Designing a minibinder for a gamma-butyrobetaine hydroxylase-like domain

A tryptophan on a helix marks this binding site, which is otherwise built from strands and their adjoining loops. It belongs to the target, a gamma-butyrobetaine hydroxylase-like N-terminal domain-containing protein from Pseudomonadota. The sequence shown may be just one domain of that protein.

Target sequence: MAGLDKDTPIPTEIKVQQKSKLMDVSFDNGRHFSFSFEFLRVCSPSAEVRGHGPGQETLQVGKRDVDITRVEPVGAYAVKPVFSDGHDSGIYSWDYLYLLGENQQALWSDYLARLDAAGASRDPALTPPPSAKGGCGTGGRGHSH

Starting minibinder, 76 residues: MNIIITIKFFPPGVLPTEEDYAGVEFYYHVTDKGGGVLVQFQLPEDATEEDKEEVRRMMREMREEMLKMAEEEAQQ

Here is the predicted structure of the unmutated complex.
């Protein structure tokens, strides 16, 4: 669903810079936002990331170095970035990009806190990330080899 | 590859100018709402001829997919 109404700010330009790993979005109301590729990836609106709604998001890990290799316009209401890790199911509507822009600092801080709480990392895993062992891994400290 | 991808959006009746096309690889698409979308690719200064050909191939494929979708809608 386009989810847009007549008051939704509309982009005039989207610029994806692979060297700096930034997507810049300029809106027709004069607002400008700059998003890291990682931020966009971990906030992807796809069902695989968002789940069934607010508060049911799947924590994305190991995405520090993700790249955007292609960006496809979707109708007149969204873009679909194609990420280097194969993720291409996120369709970012203009209202969602604007929401991300207005809330970027808070969303990023919450993401970092969730990573810390899970013992997970932004760095691509060469081995499985430290496991929370079913989400309740307290008291199992007796087997450090 | 370190490319810059720029998407510019044009309202209905507004066309890209010569300056919008200059010095870049691009494709242009008219949406079903009558506006335009221009996608530009800027390669780094050290891009090889192989890099340039890869970008041109990607652009051709994207253009062909957009045209294919438009034909399918017209044939419903």
């Amino acid at each position: 669903m386009a989810g847009l109404d007549k008051d939704t700010p509309i982009p005039t330009e989207i610029k994806v810079q692979q060297k700096s790993k930034l997507m810049d979005v300029s809106f027709d109301n004069g607002r400008h936002f700059s998003f890291s590729f990682e931020f966009l990836r971990v906030c992807s609106p796809s069902a695989e990331v968002r789940g069934h709604g607010p508060g049911q998001e799947t924590l994305q890990v190991g995405k520090r170095d993700v790249d955007i290799t292609r960006v496809e316009p979707v109708g007149a209401y969204a873009v679909k970035p194609v990420f280097s890790d194969g993720h291409d199911s996120g369709i970012y509507s203009w209202d969602y990009l604007y929401l991300l822009g207005e809330n970027q600092q808070a969303l990023w801080s919450d993401y970092l806190a969730r990573l810390d709480a899970a013992g997970a990392s932004r760095d691509p895993a060469l081995t499985p990330p430290p496991s929370a062992k079913g989400g309740c891994g307290t008291g199992g400290r007796g087997h450090s080899h | 590859m370190n490319i810059i991808i720029t998407i510019k959006f044009f309202p209905p009746g507004v066309l890209p100018t010569e300056e919008d096309y200059a010095g870049v690889e691009f494709y242009y698409h008219v949406t079903d709402k009558g506006g335009g979308v221009l996608v530009q690719f800027q390669l780094p200064e050290d891009a090889t001829e192989e890099d340039k050909e890869e970008v041109r191939r990607m652009m051709r494929e994207m253009r062909e997919e957009m045209l294919k979708m438009a034909e399918e809608e017209a044939q419903q």

The binder's first strand lies alongside a target strand, with backbone hydrogen bonds joining binder Ile3, Ile5, Ile7 and Phe9 to target Gln18, Val16, Ile14 and Thr12, respectively. Binder Phe9 also reaches the target's tryptophan, Trp94.

All structures here are computed, and the binding outcomes are calculated from them rather than measured. Each mutant makes one replacement in the incumbent, the best binder design so far, and is compared with it.

Mutant 1. What does Thr6Ser do in the binder's first strand? Prediction: The replacement is predicted to be neutral, so the starting design remains the incumbent. Threonine rests against target Glu13, whereas serine, a methyl group smaller, hydrogen bonds to it. Elsewhere, a hydrogen bond from the backbone of binder Ile3 to target Gln18 disappears, and the gain and loss may offset each other.

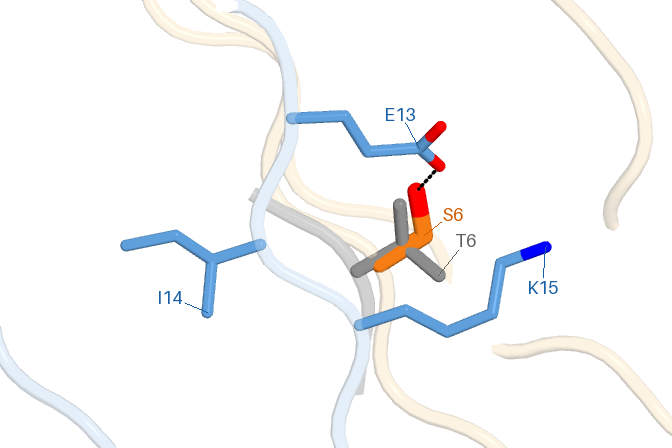
Thr6Ser, with the old side chain in gray, the new one in orange, and target Glu13, Ile14 and Lys15 in blue. In every panel, a dashed line is a polar contact in that particular model; the discussion ignores those that don't recur across predictions.

Mutant 2. How does Ile7Tyr fare, one step along the strand? Prediction: This mutant is less likely to bind, by the model, and is set aside. Isoleucine pairs its backbone with target Ile14 and fits its side chain against target Val71 and Pro73. The tyrosine mutant cannot be placed reliably on the target, so its contacts are unknown. A large aromatic ring may be too bulky for this nonpolar patch.

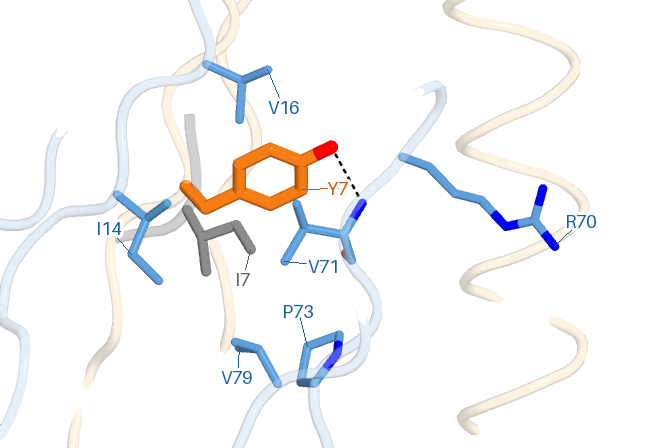
Ile7Tyr, shown with target Ile14, Val16, Arg70, Val71, Pro73 and Val79.

Mutant 3. What follows from Lys33Tyr, in a binder loop? Prediction: It is predicted to be deleterious, and Lys33 stays. The lysine has no consistent contact with the target, and the mutant's position on the target is uncertain. A flexible, charged side chain has become an aromatic one, but the contacts do not reveal why that matters.

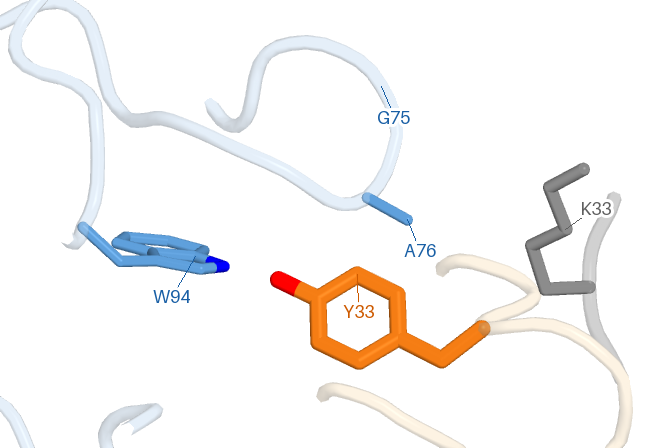
Lys33Tyr, shown with target Gly75, Ala76 and Trp94.

Mutant 4. What is the effect of Met1Thr, at the binder's amino terminus? Prediction: By the model, the mutant is less likely to bind, so the incumbent stands. Both residues only graze target Gln18. Binder Asn2 gains a hydrogen bond to the backbone of target Lys19, but binder Ile3 loses its backbone pairing and packing with Gln18. The cost may come from this loosening just ahead of the strand.

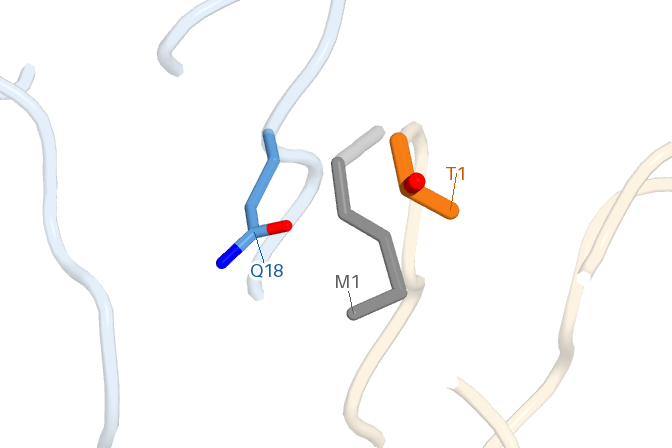
Met1Thr, shown with target Gln18.

Mutant 5. How does Ile3Gln fare in the loop leading into the first strand? Prediction: The mutant is far more likely to bind, by the model, and becomes the incumbent. Glutamine keeps the backbone hydrogen bonds and packing that isoleucine has with target Gln18, while Met69 in the binder's helix comes to rest on target Val74. A long polar side chain may suit a place beside the polar Gln18, though the unchanged local contacts leave the size of the gain unexplained.

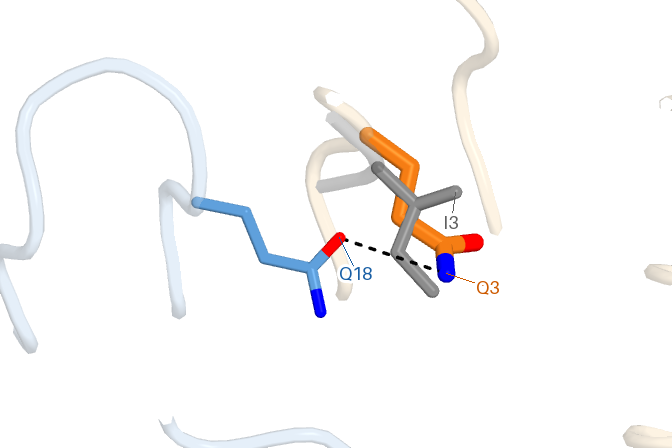
Ile3Gln, shown with target Gln18.

Mutant 6. What does Asp32Phe do in a binder loop? Prediction: It is predicted to be beneficial, and Phe32 joins Gln3 in the incumbent. Aspartate makes no lasting contact with the target, whereas phenylalanine lies against target Gly75. Glycine has no side chain to shield its backbone, so it plausibly offers the ring a flat surface to cover.

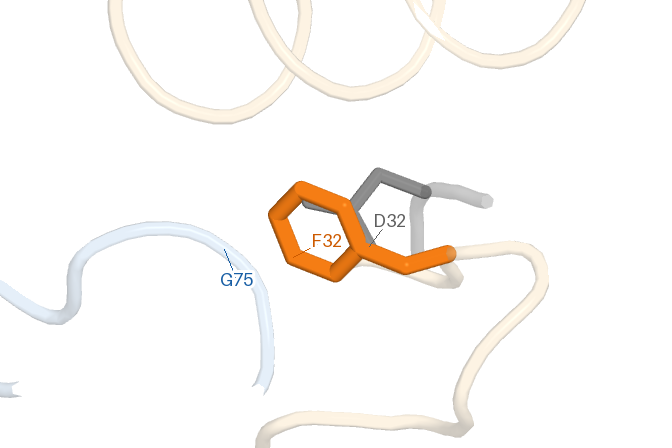
Asp32Phe, shown with target Gly75.

Mutant 7. What happens with Ile4Val, in the first strand? Prediction: This replacement is predicted to be neutral, and Ile4 is retained. Either side chain sits against target Lys15 and Gln17. Both are branched near the backbone and well suited to strands, and the extra carbon of isoleucine seems to add little.

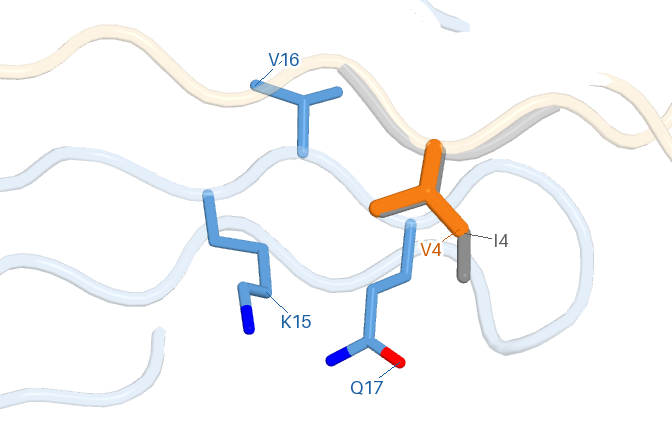
Ile4Val, shown with target Lys15, Val16 and Gln17.

Mutant 8. How does the same strand respond to Ile7Trp? Prediction: The mutant is far less likely to bind, by the model, and is dropped. Tryptophan keeps the backbone bond to target Ile14 and the contact with Val71, but leans on Ile14 in place of Pro73. Binder Val37 also leaves target Pro73, and binder Phe32 leaves target Gly75, which binder Met69 now touches. The double ring probably takes up too much room and shifts the surrounding interface.

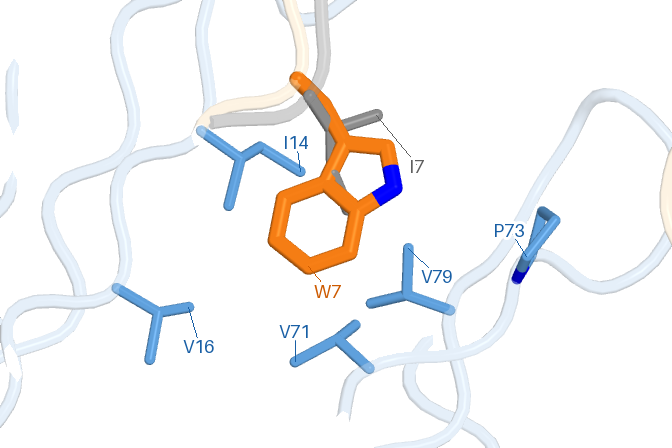
Ile7Trp, shown with target Ile14, Val16, Val71, Pro73 and Val79.

Mutant 9. What comes of Lys8Leu, at the next strand position? Prediction: It is predicted to be strongly deleterious, so Lys8 remains. Lysine only brushes target Thr12 and Glu13, while leucine settles against Glu13. Putting a purely nonpolar group beside that carboxylate, in place of a polar one, may be unfavorable, although the contacts alone do not account for so large a drop.

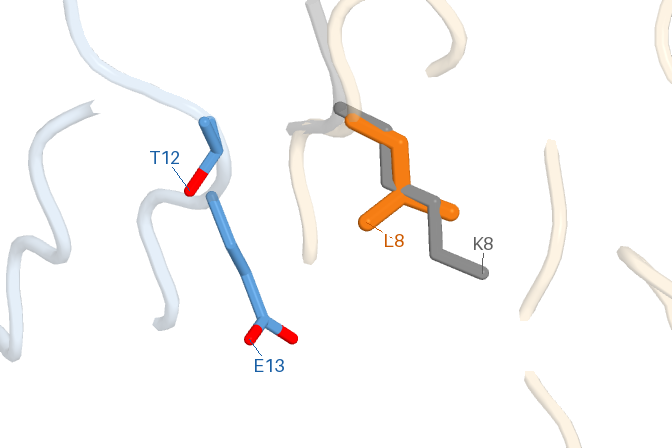
Lys8Leu, shown with target Thr12 and Glu13.

Mutant 10. What is the effect of Ile5Gln, also in the first strand? Prediction: By the model, this mutant is more likely to bind, and it takes over as the incumbent. Isoleucine offers only backbone pairing with target Val16. Glutamine preserves that, lies against target Val71 and hydrogen bonds to its backbone. Binder Gln3 also gains a hydrogen bond to the backbone of target Thr69, and binder Val39 meets target Pro73. The new amide appears to help fasten the binder to a second target strand.

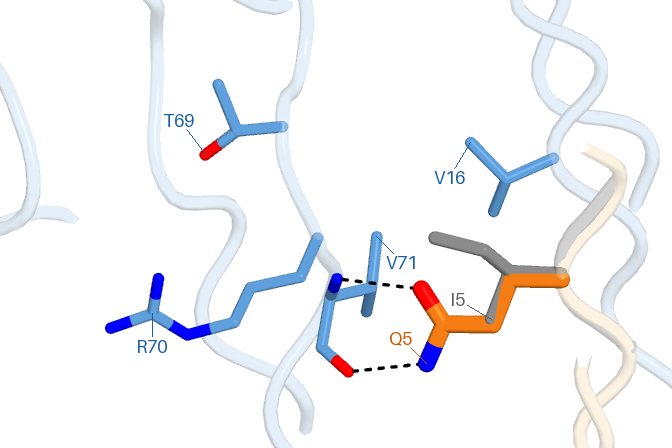
Ile5Gln, shown with target Val16, Thr69, Arg70 and Val71.

Mutant 11. What does Gln3Arg do in the amino-terminal loop? Prediction: The mutant is about as likely to bind as the incumbent, by the model, and Gln3 stays. Arginine reproduces glutamine's backbone bonds and packing with target Gln18, along with its hydrogen bond to the backbone of target Thr69. Length and the ability to donate a hydrogen bond seem to matter more here than charge.

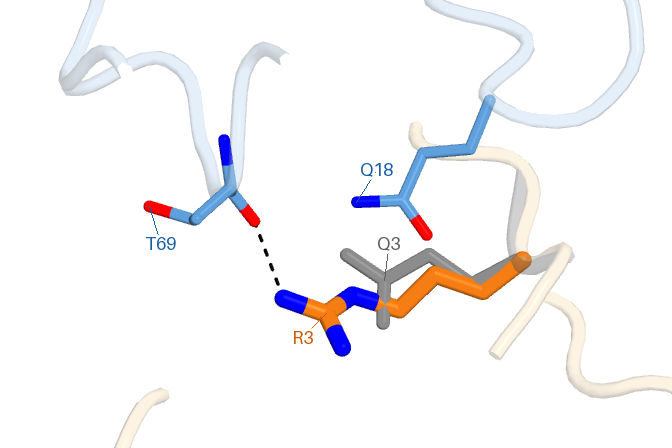
Gln3Arg, shown with target Gln18 and Thr69.

Mutant 12. How does Ile7Val fare in the first strand? Prediction: It is predicted to be neutral, and the incumbent keeps Ile7. Valine holds the backbone bond to target Ile14 but no longer reaches target Val71 or Pro73. Taken with tyrosine and tryptophan, this suggests that underfilling the space costs less than overfilling it, although those replacements are made in earlier incumbents.

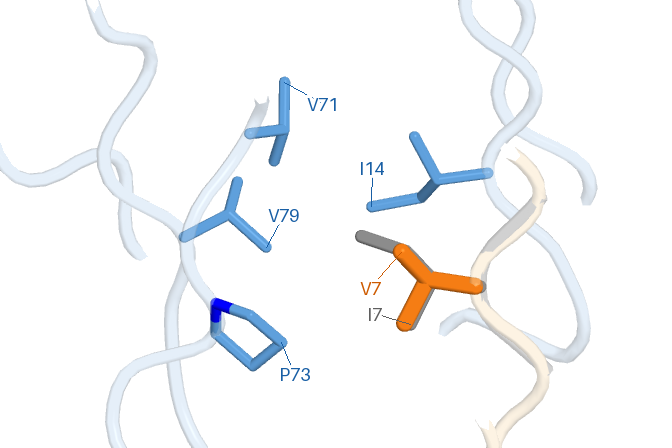
Ile7Val, shown with target Ile14, Val71, Pro73 and Val79.

Mutant 13. What follows from Met58Leu, in the binder's helix? Prediction: The replacement is predicted to be neutral and is not carried forward. Methionine and leucine both rest against target Arg70. They are nonpolar and similar in size, so either can presumably cover the hydrocarbon part of the arginine side chain.

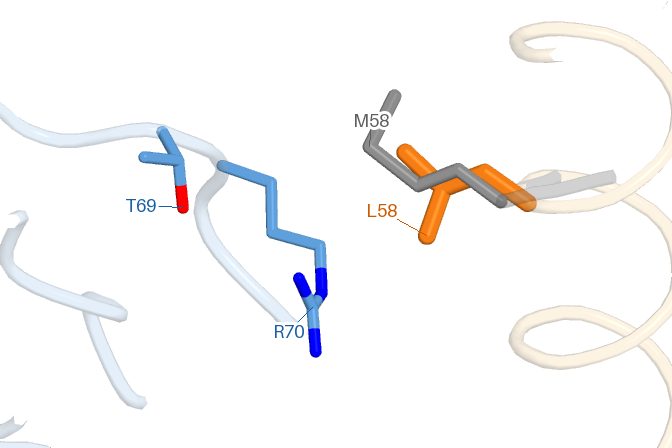
Met58Leu, shown with target Thr69 and Arg70.

Mutant 14. What happens with Met1Asn, at the amino terminus? Prediction: By the model, the mutant is about equally likely to bind, and Met1 is kept. Methionine skims target Gln18, and asparagine skims both Gln18 and Lys19. Binder Asn2 loses its packing with Lys19, and the backbone of binder Gln3 loses a hydrogen bond to Gln18. Unlike with Met1Thr, however, the backbone-to-backbone pairing with Gln18 survives, which may explain the different outcome.

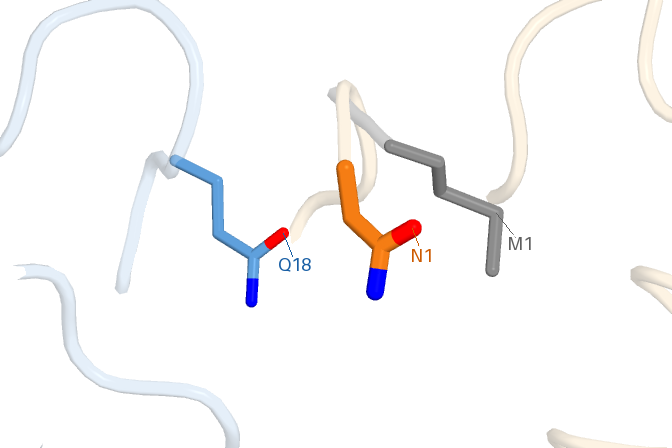
Met1Asn, shown with target Gln18.

Mutant 15. What does Glu73Tyr do near the end of the binder's helix? Prediction: It is predicted to be deleterious, leaving the incumbent in place. Neither side chain stays in contact with the target. Even so, binder Phe32 parts from target Gly75, and binder Val37 from target Pro73 and Ala76. The effect looks indirect, perhaps through a shift in how the binder sits over that stretch of the target.

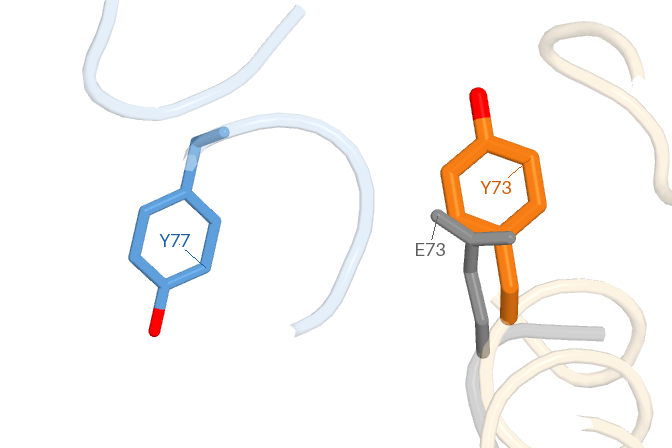
Glu73Tyr, shown with target Tyr77.

Mutant 16. How does the first strand respond to Phe9Ile? Prediction: This replacement is predicted to be neutral, so Phe9 remains. Isoleucine gives up packing against target Thr12 but keeps the backbone bond to it, and still nestles among target Pro11, Ile14 and Trp94. This hydrophobic cluster apparently accepts a branched aliphatic side chain as readily as a ring.

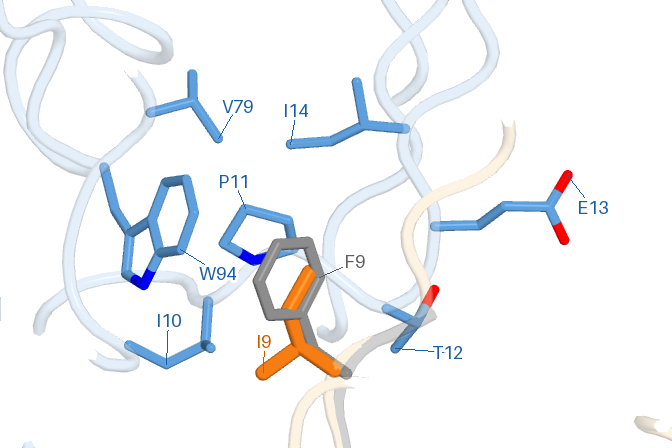
Phe9Ile, shown with target residues including Pro11, Thr12, Ile14 and Trp94.

Mutant 17. What comes of Lys8His, in the same strand? Prediction: The mutant is about as likely to bind as the incumbent, by the model, and Lys8 stays. Lysine's glancing contact with target Thr12 and Glu13 gives way to histidine lying against Glu13. Leucine makes that contact too and fares much worse, so the difference may lie in polarity, which histidine retains even when uncharged.

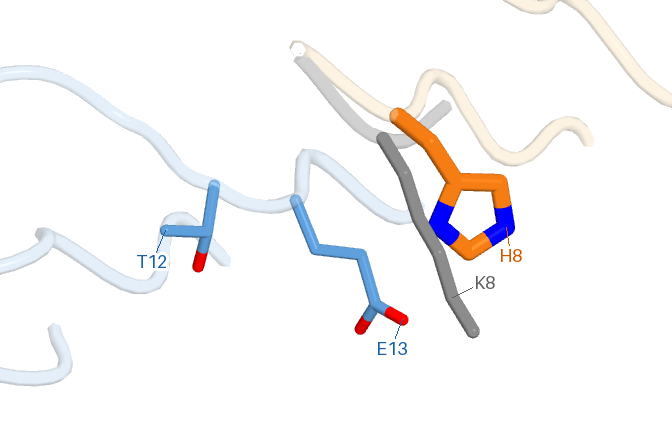
Lys8His, shown with target Thr12 and Glu13.

The best design overall is mutant 10, which carries Ile3Gln, Ile5Gln and Asp32Phe. By the model, it is far more likely to bind than the starting design, and its interface is predicted with confidence.

Final sequence: MNQIQTIKFFPPGVLPTEEDYAGVEFYYHVTFKGGGVLVQFQLPEDATEEDKEEVRRMMREMREEMLKMAEEEAQQ

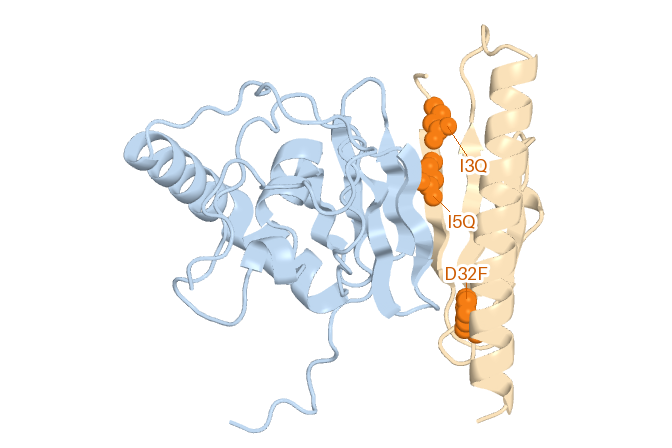
The whole final complex, with the target in pale blue, the binder in pale orange, and the side chains that differ from the start as orange spheres.

What does this target want from a binder? The predictions favor backbone pairing from binder positions 3, 5, 7 and 9 to target Gln18, Val16, Ile14 and Thr12, with polar side chains at one end and nonpolar ones at the other. Glutamine or arginine at position 3 and glutamine at position 5 reach across to the backbone of target Thr69 and Val71. Position 7 suits a compact isoleucine or valine, while position 9 takes phenylalanine or isoleucine against target Pro11, Ile14 and Trp94. In between, position 4 accepts isoleucine or valine, position 6 threonine or serine, and position 8 lysine or histidine.

The predictions also favor nonpolar cover over the target from Arg70 to Ala76. In the final design, binder Phe32 lies on target Gly75 and Ala76, binder Val37 and Val39 meet target Pro73, and the binder's helix lays Met58, Met62, Met66 and Met69 along target Arg70, Glu72, Pro73 and Val74. Of these binder positions, only 32 and 58 are varied: phenylalanine is preferred to aspartate at the first, and leucine matches methionine at the second.

The predictions disfavor tyrosine or tryptophan at binder position 7, leucine at position 8 beside target Glu13, and threonine at position 1, which comes with a loss of backbone pairing to target Gln18. They also weigh against tyrosine at binder positions 33 and 73, even though the charged residues it replaces have no lasting contact with the target.